Student: The target is a bacterial DUF2442 domain-containing protein: MEKAHIVENLEITADEIRMKIDGKQHSFKIAEISQRLKKATQKEREYFEICPTGYGIHWPLIDEDLSIDGLLGIKHIPKRLKTKETTVK

The starting minibinder is: PIEYEEGEGEIIFRIEDGIVLTLKRIDPNYIRLKFVKDGYIFEVFVYIEDEEDLEIVIRKVIALLSKSVEEIIEGLKELVEEMDIPIDFRVRKQ

A model of the two together, with the target as the first chain:
Amino acid sequence: MEKAHIVENLEITADEIRMKIDGKQHSFKIAEISQRLKKATQKEREYFEICPTGYGIHWPLIDEDLSIDGLLGIKHIPKRLKTKETTVK
Amino acid sequence: PIEYEEGEGEIIFRIEDGIVLTLKRIDPNYIRLKFVKDGYIFEVFVYIEDEEDLEIVIRKVIALLSKSVEEIIEGLKELVEEMDIPIDFRVRKQ
């Protein structure tokens, strides 16, 4: 299965999380994306796991999760089947 | 029907034998399921384009919760292989 995004070179500074997403460099202000990361120690911030499917980043020590689409501002709404029948009226 | 409660930003399913399955919607289409069994923390991450697929994953995970840790790991590996949506899981000692 192809990864949704390729995330590389994730670095976390005092104020920002920087990473390359799909070949393009991004920088995100921690205070704007996660209060848990803002309150976390540098050790807690640096212990992260990039999802093998390419959809997210997980911080086990602070139980925080970010979606890559969410960081990029891409909004996806899952479908829900409303009825067993859909008629053309 | 699956019985559940809503907490702060999470949905809580209370299963027999005191097992609690929590659901965090990281993004509308990106979900984390979490439970603790016999001192191990299980986290299942799933990406969906259809809410019915989430319901399928939840039911399959709930069916595993009564089993041993090793059987749960095997069942989760099977779930990852059988579903046509992106799923991964993590297991760590509590």

How does it sit?

Tutor: Every structure and binding effect here is computed, not measured. The binder's sheet faces the target, its Lys24, Arg32 and Lys34 forming salt bridges with target Asp63. Binder Tyr30, Phe45 and Tyr47 cover the surface around target Tyr55 and His58, while binder loops and the first helix meet target His76 through Leu81.

Student: What does I85M/D88W do?

Tutor: Binder loop residue Ile85 has no stable contact; Asp88, in strand five, touches target Cys51 and Pro52. Predicted affinity decreases sharply. Met85 grazes target Arg80, and Trp88 meets target Cys51 and Tyr55. The binder shifts, perhaps to accommodate tryptophan, and its Lys24 loses both salt bridges.

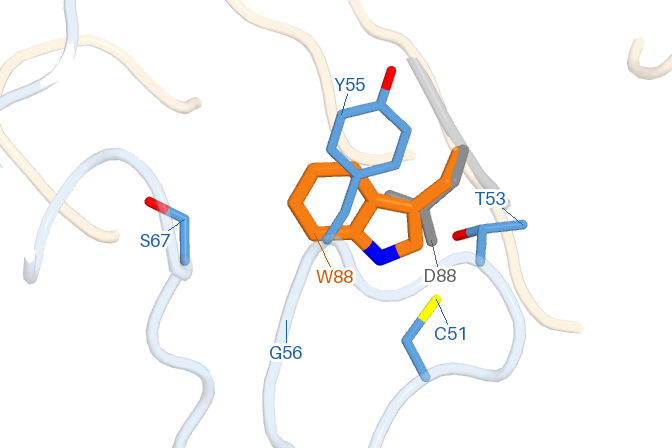
D88W near target Cys51 and Tyr55, with the old side chain gray, the new orange and target residues blue. Throughout, dashed lines are the polar contacts of just the one model drawn; the text follows the consensus of the predictions, so the two can differ.

Student: And Y30Q/F45T?

Tutor: The binder's Tyr30 rests against target Tyr55, Gly56 and Ser67, its Phe45 against target His58 and Asp65. Predicted affinity is far lower. No reliable pose emerges, suggesting that small or polar side chains cannot replace both rings.

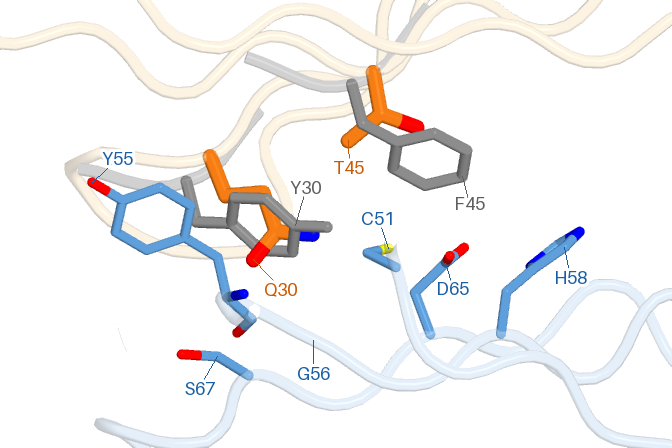
Y30Q/F45T near target Tyr55, His58 and Asp65.

Student: What about R14K/K67L?

Tutor: Neither binder Arg14, in strand one, nor loop residue Lys67 consistently reaches the target. Predicted affinity is essentially unchanged, probably because their replacements make no lasting contact either.

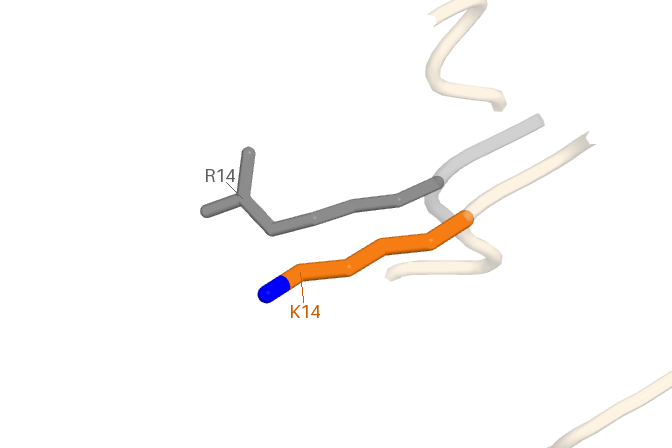
R14K, with no target residue nearby.

Student: How does Y30W/Y47F fare?

Tutor: Both binder tyrosines lean on target Tyr55. The pair is computed to be very unfavorable. No dependable pose results; added bulk at 30 or the missing hydroxyl at 47 could be responsible.

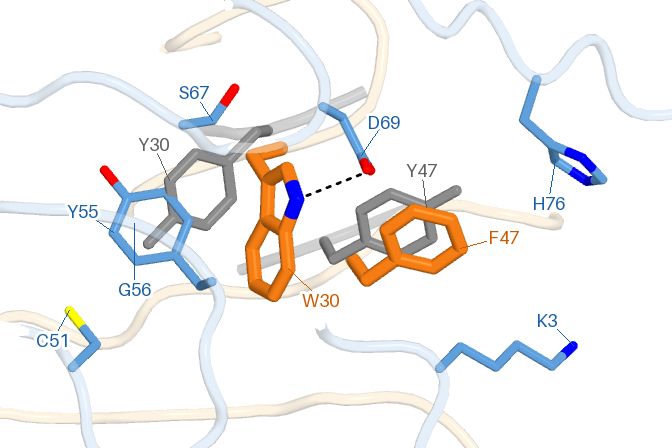
Y30W/Y47F near target Tyr55, Ser67 and His76.

Student: And K24R/E49K?

Tutor: Binder Lys24, in strand two, pairs with target Asp63 and Asp65 and hydrogen-bonds to Asp63's backbone. Binder loop residue Glu49 bonds backbone to backbone with target Lys79. Predicted affinity increases, making this the working design. Those bonds persist, while Arg24 also packs against target Asp63 and Lys49 pairs with target Glu2. Either arginine's broad charged group or the charge reversal may help.

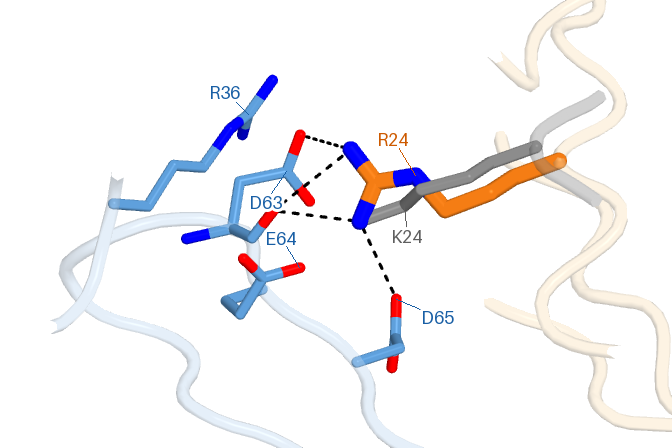
K24R near target Arg36, Asp63 and Asp65.

Student: What follows from R32V/E43F?

Tutor: On the binder's sheet, Arg32 bridges target Asp63 and Asp65, and Glu43 hydrogen-bonds to target His58. This is expected to be a much weaker binder. Val32 touches target Asp65 and Phe43 target His58, but nonpolar packing probably cannot replace the salt bridges.

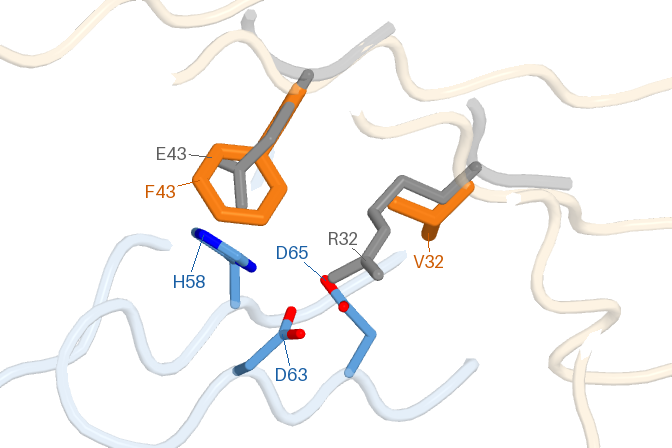
R32V/E43F near target His58, Asp63 and Asp65.

Student: And E43N/K77R?

Tutor: Binder Glu43, besides contacting target His58, lies near the target's similarly charged Asp63. Binder Lys77, in helix two, has no regular partner. Predicted affinity is higher, and both changes join the working design. Asn43 only brushes those target residues and Arg77 stays unengaged, so relief of charge repulsion is the likely reason.

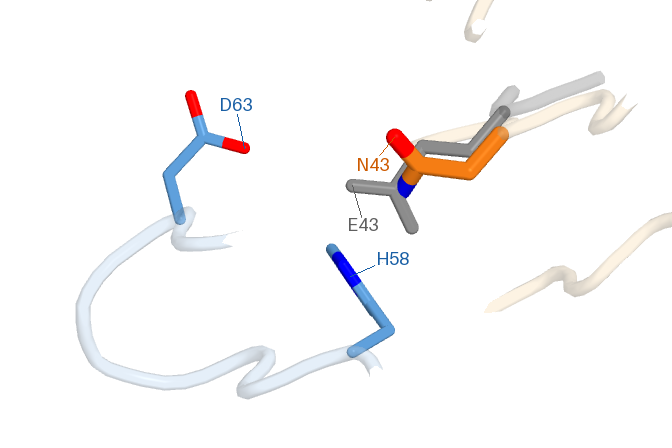
E43N near target His58 and Asp63.

Student: What does R24K/E51Y do?

Tutor: Binder Arg24 holds target Asp63 and Asp65. Binder Glu51, in helix one, touches target Pro78 and Arg80 and bonds to Lys79's backbone. Predicted affinity decreases. Lys24 lacks the salt bridge to target Asp63, and Tyr51 retains only target Pro78; either loss could matter.

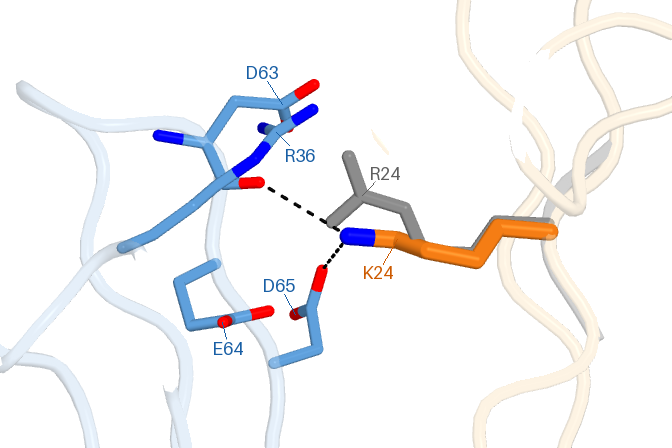
R24K near target Asp63 and Asp65.

Student: And R25Q/D50Q?

Tutor: The binder's Arg25, in strand two, grazes target Pro78, and its loop residue Asp50 rests on target Lys79. This step is computed to be unfavorable. Neither glutamine holds a contact, and binder Pro28 and Asn29 lose contacts around target His76 and Ile77, suggesting that the original residues help position the loops.

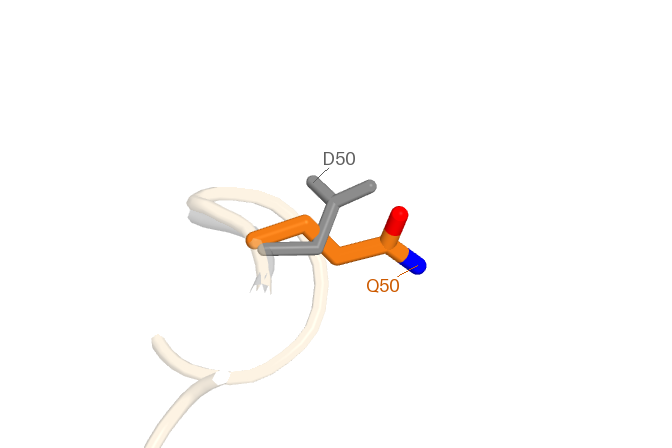
D50Q, with no target residue close enough to show.

Student: How about K34R/D50G?

Tutor: Binder Lys34, in strand three, pairs with target Asp63, while Asp50 meets target Lys79. Predicted affinity is lower. Arg34 keeps the salt bridge, but Gly50 only skims target Pro78 and Lys79, and binder Glu51 leaves Pro78. Glycine may loosen the loop.

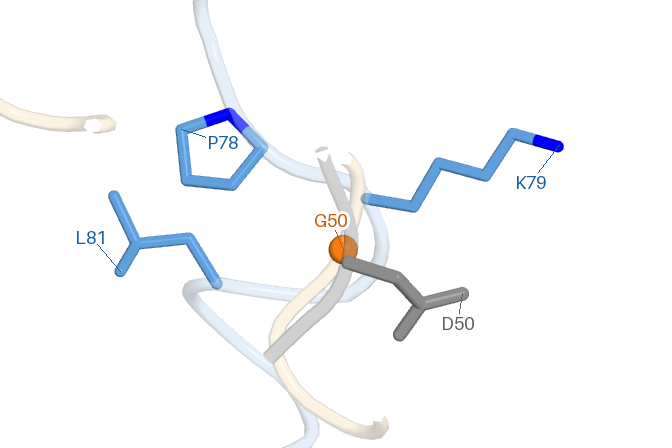
D50G near target Pro78, Lys79 and Leu81.

Student: And N29Q/P86V?

Tutor: In the binder's loops, Asn29 touches target His76 and Pro78 and hydrogen-bonds to Ile77's backbone; Pro86 contacts target Met1, Thr53 and Tyr55. A weaker binder is expected. Gln29 keeps only target His76, Val86 loses target Met1, and both backbone bonds to target Lys79 disappear. The longer amide may misalign this stretch.

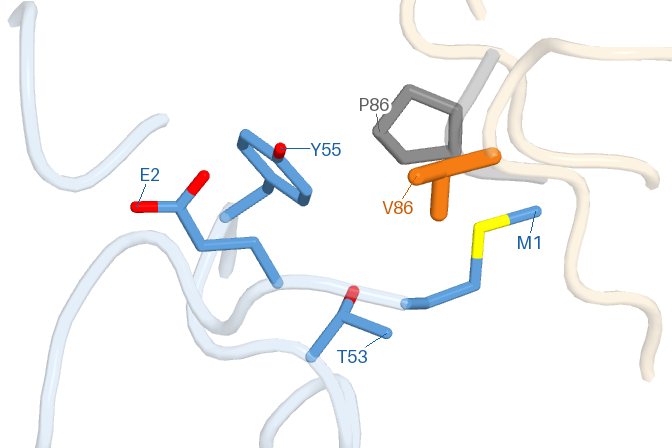
P86V near target Met1, Thr53 and Tyr55.

Student: What happens with E52Y/V80I?

Tutor: From the binder's helices, Glu52 contacts target Leu81 and Val80 brushes target Met1. Predicted affinity stays about level. Tyr52 switches to target Lys84 and Ile80 has no stable partner, suggesting tolerant peripheral positions.

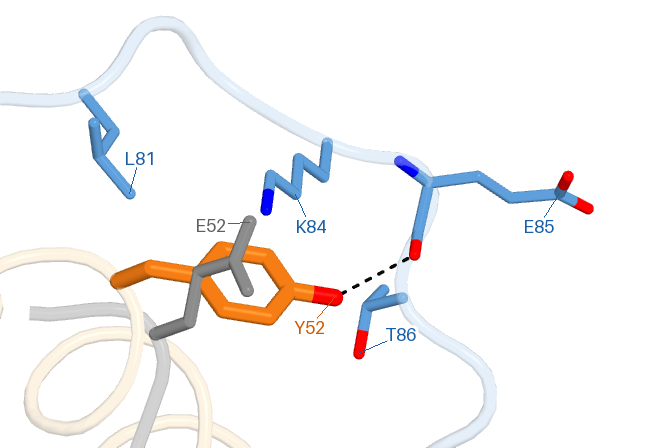
E52Y near target Leu81 and Lys84.

Student: And Y30F/N43D?

Tutor: Binder Tyr30 covers target Tyr55, Gly56 and Ser67; binder Asn43 lightly touches target His58 and Asp63. Predicted affinity decreases greatly. Phe30 preserves the packing, but Asp43 puts negative charge back beside target Asp63, and contacts with target Ile77 and Pro78 are lost. Repulsion is plausible, though the missing hydroxyl may contribute.

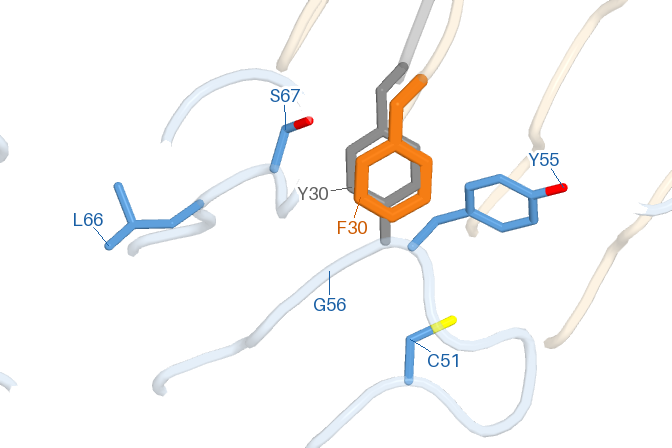
Y30F near target Tyr55, Gly56 and Ser67.

Student: What of Y30V/F45L?

Tutor: These binder rings span target Tyr55, Gly56, His58, Asp65 and Ser67. Replacing them is computed to be strongly unfavorable. Val30 scarcely reaches target Ser67, and Leu45 meets target Cys51 instead. Smaller aliphatic groups apparently cannot cover the same surface.

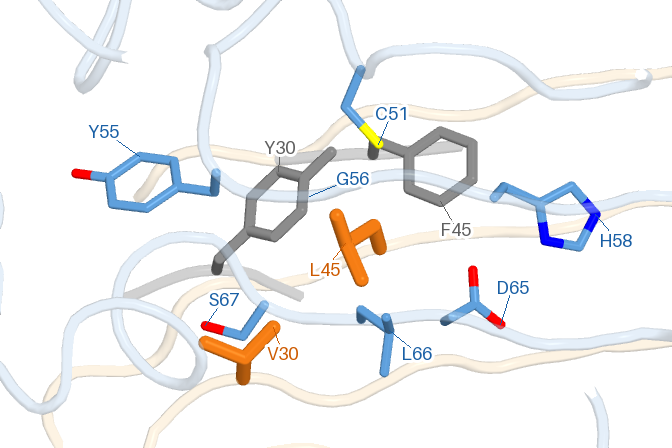
Y30V/F45L near target Cys51, His58 and Ser67.

Student: And N43S/V80T?

Tutor: Binder Asn43 skims target His58 and Asp63, as binder Val80 does target Met1. Predicted affinity hardly moves. Ser43 grazes target His58 and Thr80 has no steady partner, consistent with a small neutral residue sufficing at 43.

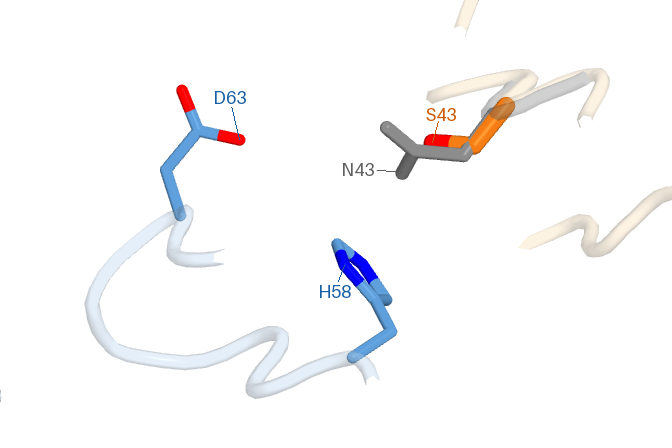
N43S near target His58 and Asp63.

Student: How does R24Y/N43Y fare?

Tutor: Binder Arg24 bridges target Asp63 and Asp65, whereas Asn43 just reaches target His58 and Asp63. Predicted affinity is lower. Tyr43 packs against target His58, but Tyr24 holds no contact, so the lost salt bridges probably dominate.

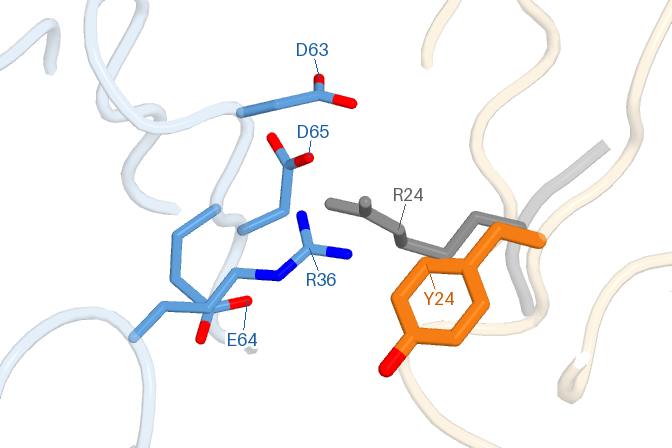
R24Y near target Arg36, Asp63 and Asp65.

Student: Which design comes out best overall?

Tutor: The one carrying K24R/E43N/E49K/K77R, with a confidently modelled interface and far higher predicted affinity than the start: PIEYEEGEGEIIFRIEDGIVLTLRRIDPNYIRLKFVKDGYIFNVFVYIKDEEDLEIVIRKVIALLSKSVEEIIEGLRELVEEMDIPIDFRVRKQ

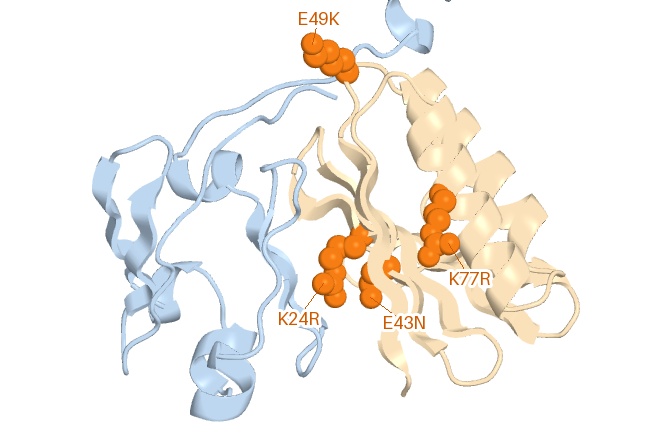
The final complex, target pale blue and binder pale orange, with the changed side chains as orange spheres.

Student: What does this target want from a binder?

Tutor: The predictions favor positive side chains at binder positions 24, 32 and 34, facing the target's Asp63 and Asp65 patch, probably with arginine at 24 and a small neutral residue at 43. They favor keeping binder Tyr30, Phe45 and Tyr47 over the surface around target Tyr55 and His58, and binder Asn29, Asp50 and Glu51 along target His76 through Arg80.

Changes came in pairs, so individual roles remain inferences. Still, the predictions argue against acids at binder position 43, uncharged residues at 24 or 32, shrinking the central rings, a bulky residue at 88, and disturbing the backbone bonds to target Lys79.